Substitutions in a nanobody against a Sulfitobacter integrase

The target is an integrase from an unclassified Sulfitobacter, possibly a single domain of it: MTISYRSIGPDGRHPMTGVLLNPYAIRRKFFTFDDAVTIWIMRLQCEDYVVIQHFMGACSYRIAEVLSGEVHPDAKNEAIRRLTC

The starting nanobody, numbered sequentially along the chain rather than by an antibody scheme, is: QVQLVESGGGLVQAGDSLTLSCAASGRTSSILAFGWFRQHPGKEREFVASIVAINGSTYYADSVKGRFTISRDDVKNMVYLQMNSLKPEDTAVYYCAAMVSLTRVRSSSNYDYWGQGTQVTVSS

Every structure and binding effect described here is computed, and none is measured.

The first step is Leu102Asn, in the nanobody's CDR3. What follows when a leucine gives way to a polar residue of similar size?

Prediction: The variant underperforms in silico by a wide margin. Leu102 lies against the target's Leu44, Ile80, Leu83 and Thr84, while its backbone forms hydrogen bonds with Leu44 and Gln45. With asparagine, no reliable binding arrangement emerges. An amide is probably a poor match for this largely hydrophobic patch. The starting design remains the baseline.

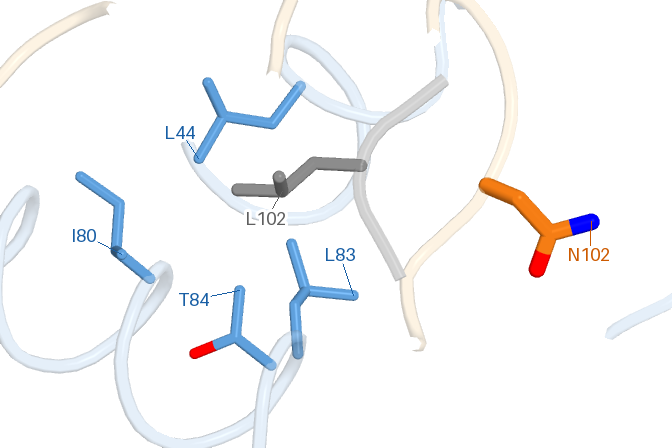
Leu102Asn laid onto the earlier design's pose, with the old side chain in gray, the new one in orange and the target's Leu44, Ile80, Leu83 and Thr84 in blue. Here and below, any dashes link polar atoms that lie close in one sampled model; the text counts only contacts that most of the models share.

In CDR2, what does the larger hydrophobic side chain of Ile54Trp do?

Prediction: Computed binding is greatly reduced. Ile54 rests on the target's Leu44 and Ile80, whereas the tryptophan variant cannot be placed on the target with confidence. The rigid indole may be too bulky for this spot.

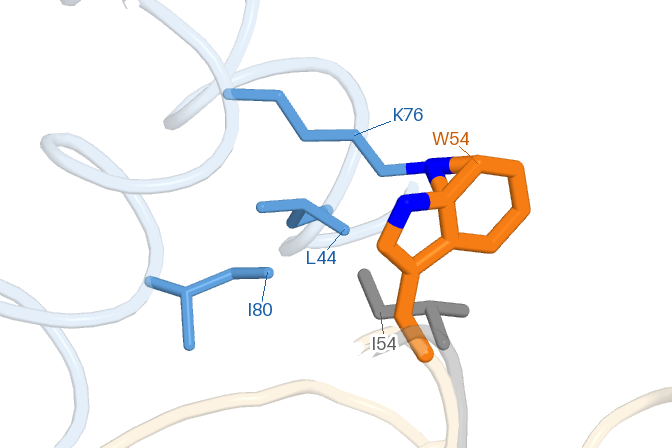
Ile54Trp beside the target's Leu44, Lys76 and Ile80.

How does the design respond to Leu32Asn, in CDR1?

Prediction: It ranks higher. Leu32 makes a nonpolar contact with the target's Leu44, and Asn32 instead hydrogen-bonds to that residue's backbone. Meanwhile the binder's Ile54 trades its contact with Leu44 for one with Trp40. The new bond plausibly contributes, and it illustrates that even a hydrophobic target residue offers polar main-chain atoms. Leu32Asn enters the baseline.

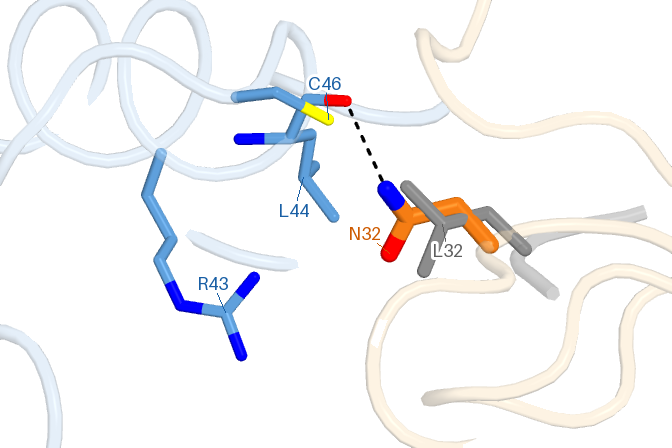
Leu32Asn with the target's Arg43, Leu44 and Cys46.

Next door, Ile31Val shortens a CDR1 side chain by one carbon. Does that matter?

Prediction: The ranking is essentially unchanged. Neither isoleucine nor valine keeps up a contact with the target, so there seems to be little to gain or lose. The baseline retains Ile31.

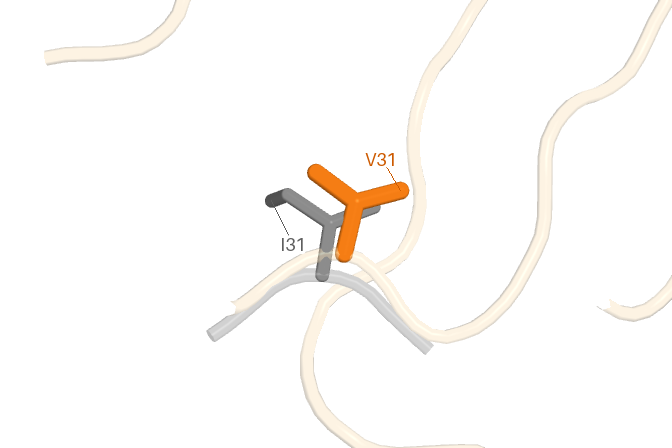
Ile31Val, with no target residue close enough to be drawn.

What comes of Tyr59Pro/Thr103Ser, which alters CDR2 and CDR3 together?

Prediction: The pair is far inferior by the score. In the baseline, Tyr59 hydrogen-bonds to the target's Thr84, and Thr103 only grazes Leu83 and Thr84. The variant yields no dependable model of the complex. Proline has no group to make the tyrosine's bond and also constrains the backbone, but serine arrives with it, so neither can be singled out.

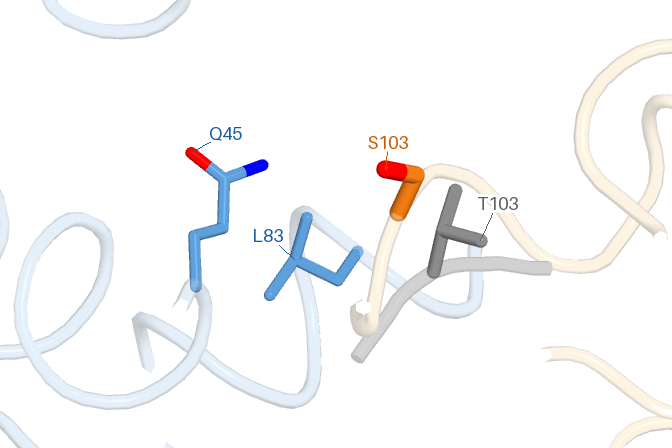
The Thr103Ser substitution near the target's Gln45 and Leu83.

Suppose Ser101Ala removes a hydroxyl from CDR3. How does the nanobody fare?

Prediction: Modelled binding stays about level. Serine and alanine both sit against the target's Gln45, which suggests that this contact does not depend on the hydroxyl. Ser101 stays.

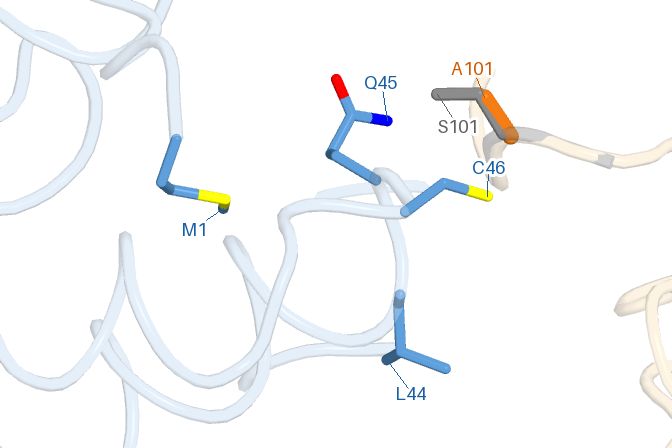
Ser101Ala with the target's Met1, Leu44, Gln45 and Cys46.

Back in CDR2, Asn55Phe exchanges an amide for an aromatic ring. With what result?

Prediction: The substitution is computed to be strongly unfavorable. Asn55 hydrogen-bonds to the target's Asn77 and leans on Ile80; with phenylalanine, the way the nanobody sits becomes uncertain. A ring might seem a natural neighbor for Ile80, but it cannot replace the bond to Asn77 and needs more room. Either could contribute.

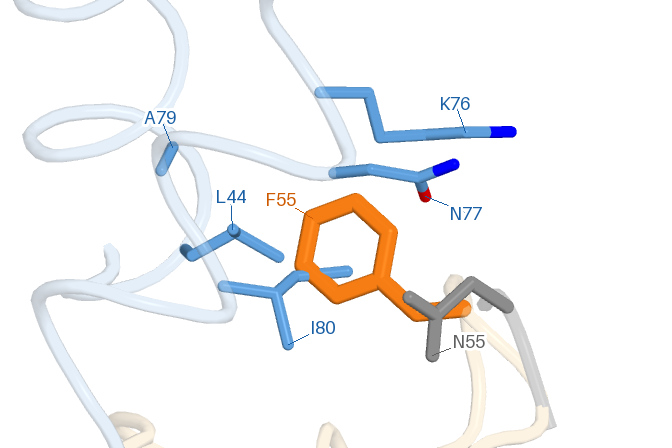
Asn55Phe laid onto the earlier design's pose, with the target's Leu44, Lys76, Asn77, Ala79 and Ile80.

What about Val52Leu, a conservative substitution in the same loop?

Prediction: This design ranks lower. Val52 fits against the target's Ile80, yet the longer leucine only brushes it. Elsewhere, the binder's Asn55 loses its hydrogen bond to Asn77, Tyr59 loses its bond to Thr84, and Ile54 switches from Trp40 to Leu44. Leucine's different shape appears to disturb how the whole loop is seated, and valine is kept.

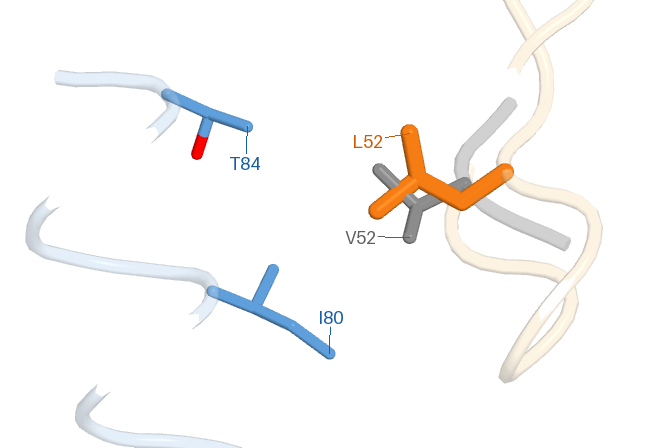
Val52Leu beside the target's Ile80 and Thr84.

Ile54Phe puts a single aromatic ring at position 54. Where does it place the design?

Prediction: It ranks far below the baseline. Ile54, in this background, touches the target's Trp40 and Lys76, while Phe54 touches Leu44 and Lys76. That exchange of partners hardly accounts for so large a drop. Taken with the tryptophan result, however, it suggests that the site accommodates rigid aromatic side chains poorly.

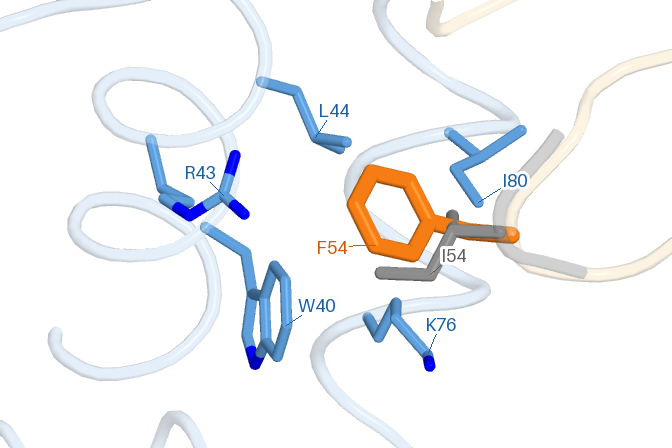
Ile54Phe among the target's Trp40, Arg43, Leu44, Lys76 and Ile80.

What does Leu102Asn do in a baseline that carries Asn32?

Prediction: Once more, predicted binding is sharply reduced. Leu102 still spans the target's Leu44, Ile80, Leu83 and Thr84, with backbone bonds to Leu44 and Gln45, and the asparagine variant again finds no credible placement. The same exchange that is favorable at position 32 is thus costly here, probably because this side chain has a whole nonpolar patch to cover.

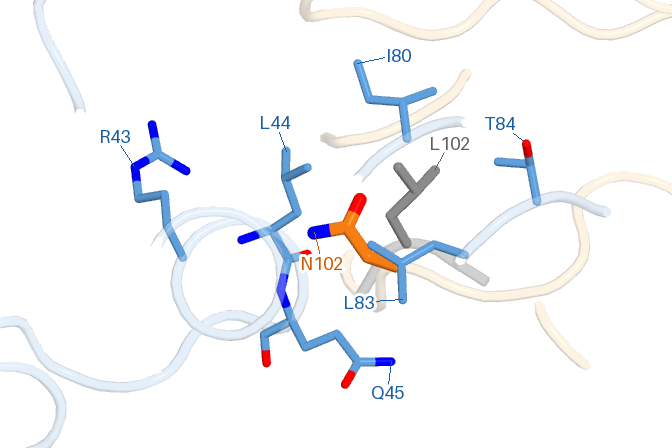
Leu102Asn laid onto the earlier design's pose, with the target's Arg43, Leu44, Gln45, Ile80, Leu83 and Thr84.

Now Asn55Ala trims a CDR2 side chain to a methyl group. What is the effect?

Prediction: The variant is inferior by the score. Asparagine's hydrogen bond to the target's Asn77 disappears, its packing on Ile80 fades, and alanine is left in faint contact with both. Since a smaller and a larger nonpolar residue each underperform, bulk alone is an unlikely explanation, and the amide itself seems to matter.

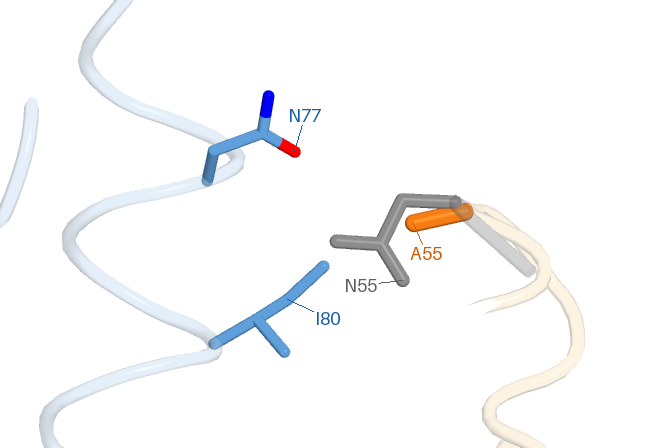
Asn55Ala facing the target's Asn77 and Ile80.

Consider Tyr59Asp/Thr103Val, an acidic residue in CDR2 and a nonpolar one in CDR3. How do they compare with the baseline?

Prediction: Together they underperform in silico. Tyr59 bonds to the target's Thr84, but Asp59 has no lasting contact, perhaps because it is too short. Position 103 remains peripheral, with threonine skimming Leu83 and Thr84 and valine skimming Gln45 and Leu83. The lost bond is a possible cause, though this step cannot separate the two substitutions.

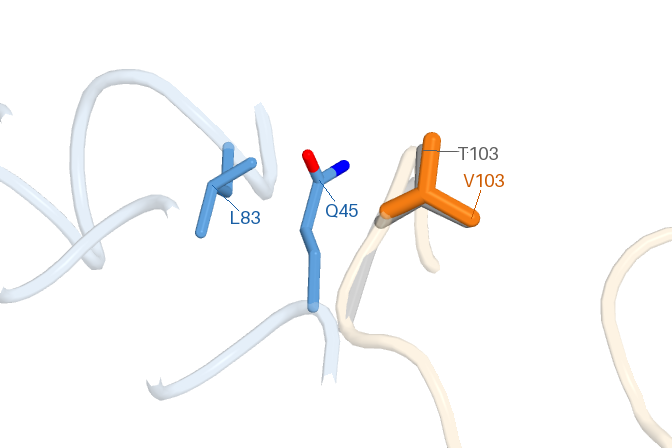
The Thr103Val substitution near the target's Gln45 and Leu83.

With Ile54Gln, position 54 receives a flexible polar side chain. What happens?

Prediction: Computed binding is improved. Ile54 contacts the target's Trp40 and Lys76. Gln54 keeps both, adds Leu44, and gains a backbone-mediated hydrogen bond with Lys76. A slender, unbranched chain can presumably adapt to a space that suits neither aromatic residue, with its methylene groups supplying nonpolar contact. Ile54Gln joins Leu32Asn in the baseline.

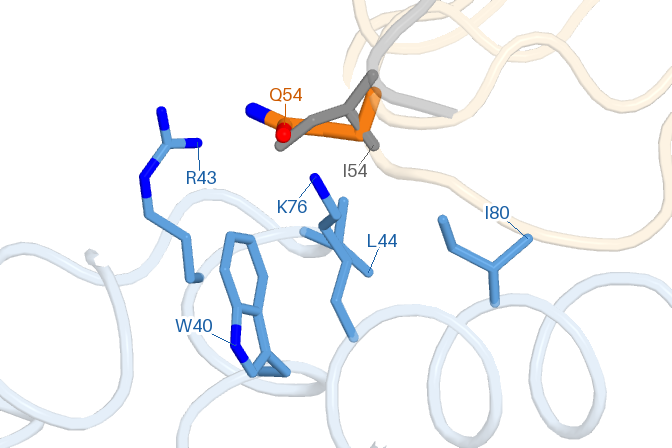
Ile54Gln among the target's Trp40, Arg43, Leu44, Lys76 and Ile80.

Taken alone, what does Thr103Val do, replacing a hydroxyl with a methyl group?

Prediction: It is computed to be highly unfavorable. Threonine lightly touches the target's Leu83 and Thr84, and valine lightly touches Gln45 and Leu83. The binder's Asn32 also stops packing against Leu44, while Tyr59 begins packing against Thr84. These modest shifts do not explain the size of the loss. The result does warn against blaming Asp59 alone for the earlier pair.

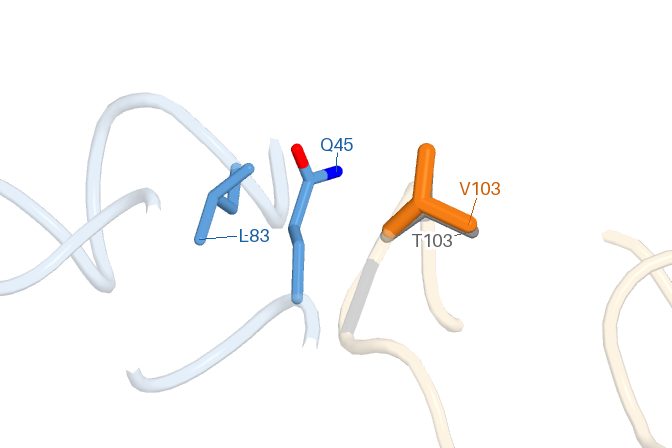
Thr103Val beside the target's Gln45 and Leu83.

And if the neighboring CDR3 residue changes too, as in Thr103Val/Arg104Lys?

Prediction: The combination ranks lower than the baseline. Val103 makes only glancing contact with the target's Gln45, Leu83 and Thr84. Lys104 preserves arginine's backbone-to-backbone hydrogen bond with Leu83, but lacks its bond to the backbone of Cys85. Even so, the drop is smaller than with Thr103Val alone, so the missing bond cannot simply be counted as a further penalty. Thr103 and Arg104 both stay.

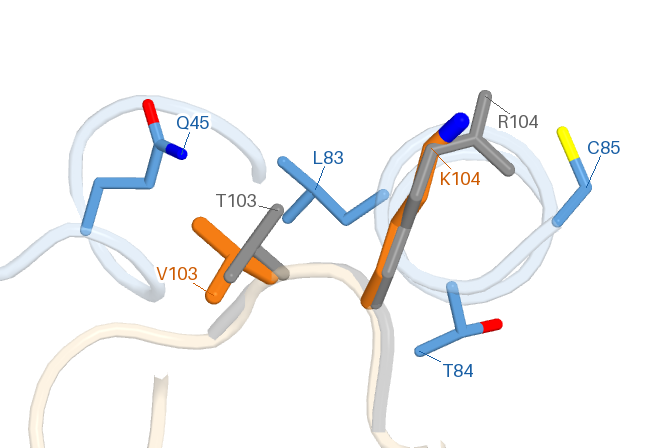
Thr103Val/Arg104Lys with the target's Gln45, Leu83, Thr84 and Cys85.

Ser30Thr adds a methyl group in CDR1. How does that register?

Prediction: The two designs are about equal by the score. Either residue has just a marginal contact with Cys46, in a loop of the target, so the extra methyl apparently has little to engage. Ser30 is retained.

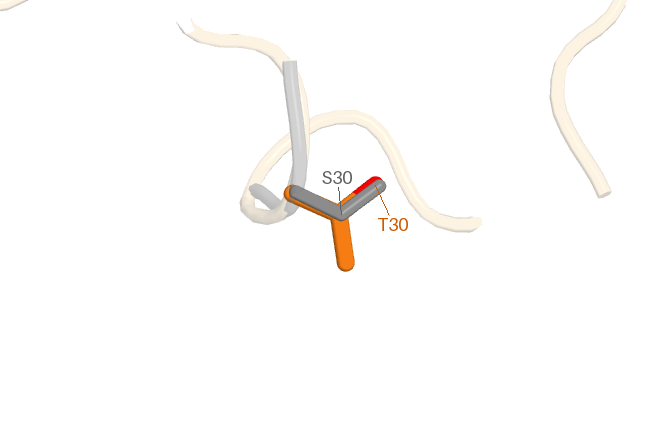
Ser30Thr, with no target residue near enough to be shown.

How does Val52Leu behave with Gln54 close by?

Prediction: It again underperforms in silico. Valine's packing on the target's Ile80 dwindles to a light touch with leucine. The binder's Tyr59 loses its hydrogen bond to Thr84, and Leu102 loses its backbone bond to Gln45. In both backgrounds, leucine loosens the Ile80 contact and costs the Thr84 bond, which points to a preference for valine's compact shape.

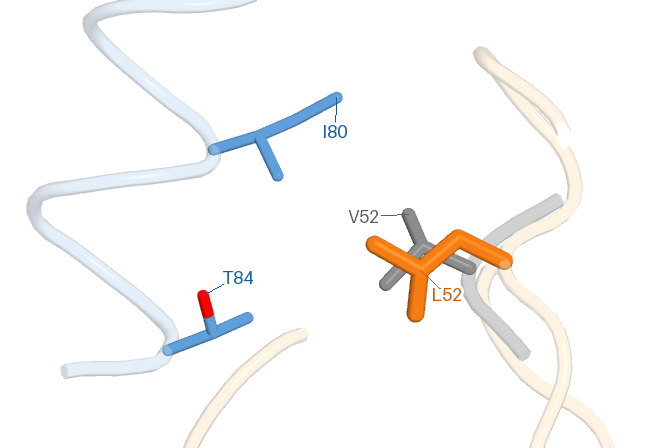
Val52Leu next to the target's Ile80 and Thr84.

What is the outcome of Tyr59Arg/Val100Leu, with a basic residue in CDR2 and a longer aliphatic one in CDR3?

Prediction: This design outperforms the baseline in silico. Like tyrosine, Arg59 hydrogen-bonds to the target's Thr84, and it bonds to that residue's backbone as well. Leu100, like valine, just skirts Leu44 and Cys46, and the backbone bond from the binder's Leu102 to Gln45 is lost. Arginine's length and hydrogen-bond donors offer a plausible explanation, but neither substitution is tested alone, so the gain belongs to the pair. Both are carried forward.

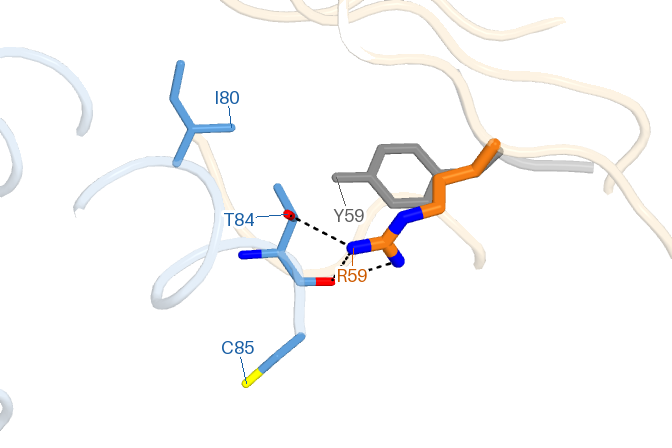
The Tyr59Arg substitution with the target's Ile80, Thr84 and Cys85.

Now that Leu100 is its neighbor, what does Ser101Ala do?

Prediction: Modelled binding is practically unchanged. Alanine rests against the target's Gln45 as serine does, and the binder's Leu102 regains its backbone bond to Gln45. That bond's return brings no clear benefit, so it is probably not decisive. The baseline keeps Ser101.

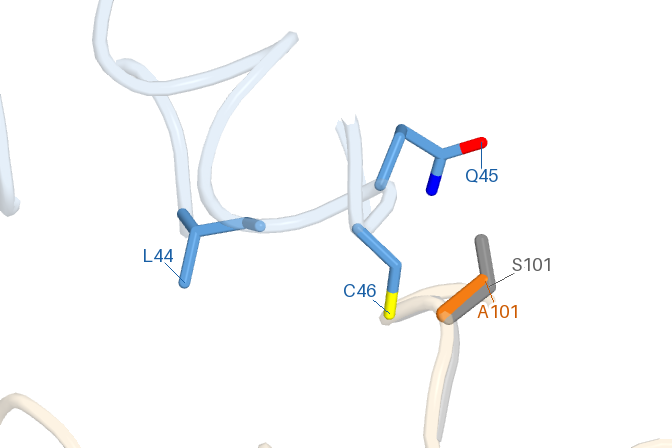
Ser101Ala with the target's Leu44, Gln45 and Cys46.

The best design overall carries Leu32Asn/Ile54Gln/Tyr59Arg/Val100Leu. It ranks far higher than the starting nanobody, although its predicted interface is only moderately confident. Its sequence is: QVQLVESGGGLVQAGDSLTLSCAASGRTSSINAFGWFRQHPGKEREFVASIVAQNGSTRYADSVKGRFTISRDDVKNMVYLQMNSLKPEDTAVYYCAAMLSLTRVRSSSNYDYWGQGTQVTVSS

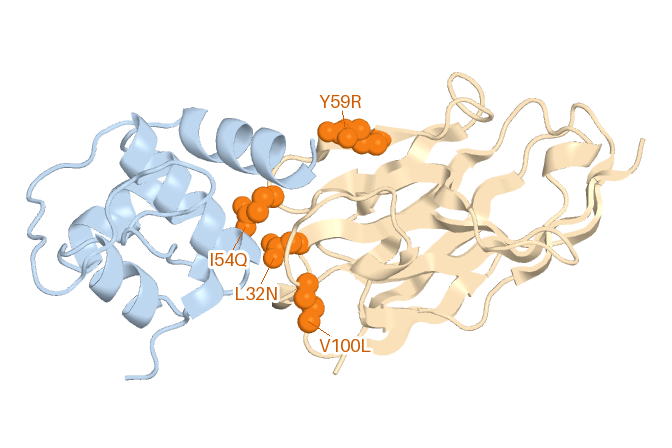
The whole final complex, with the target in pale blue, the nanobody in pale orange and the side chains that differ from the start as orange spheres.

What, then, does this target want from a binder? The predictions favor nonpolar cover for its helical residues Leu44, Ile80, Leu83 and Thr84, surrounded by hydrogen bonds, many of them to the target's backbone. On the binder, Leu102 covers that patch, compact Val52 meets Ile80, and Val105, which is never varied, rests on Thr84.

Around this core, the predictions favor polar side chains of suitable reach: asparagine at 32 for the target's Leu44 backbone, flexible glutamine at 54 for Trp40, Leu44 and Lys76, and asparagine at 55 for Asn77. At 59, they favor a long hydrogen-bonding residue that reaches Thr84, with arginine ranking best in the company of Leu100. The binder's Arg104 ties CDR3 to the backbones of Leu83 and Cys85. Positions 30, 31 and 101 tolerate the conservative substitutions tried.

The predictions argue against asparagine at 102, aromatic rings at 54, phenylalanine or alanine at 55, and leucine at 52. Proline and aspartate at 59 are suspect, though each appears only with a substitution at 103. There, threonine is best kept, since every variant that replaces it ranks lower despite its slight contact with the target.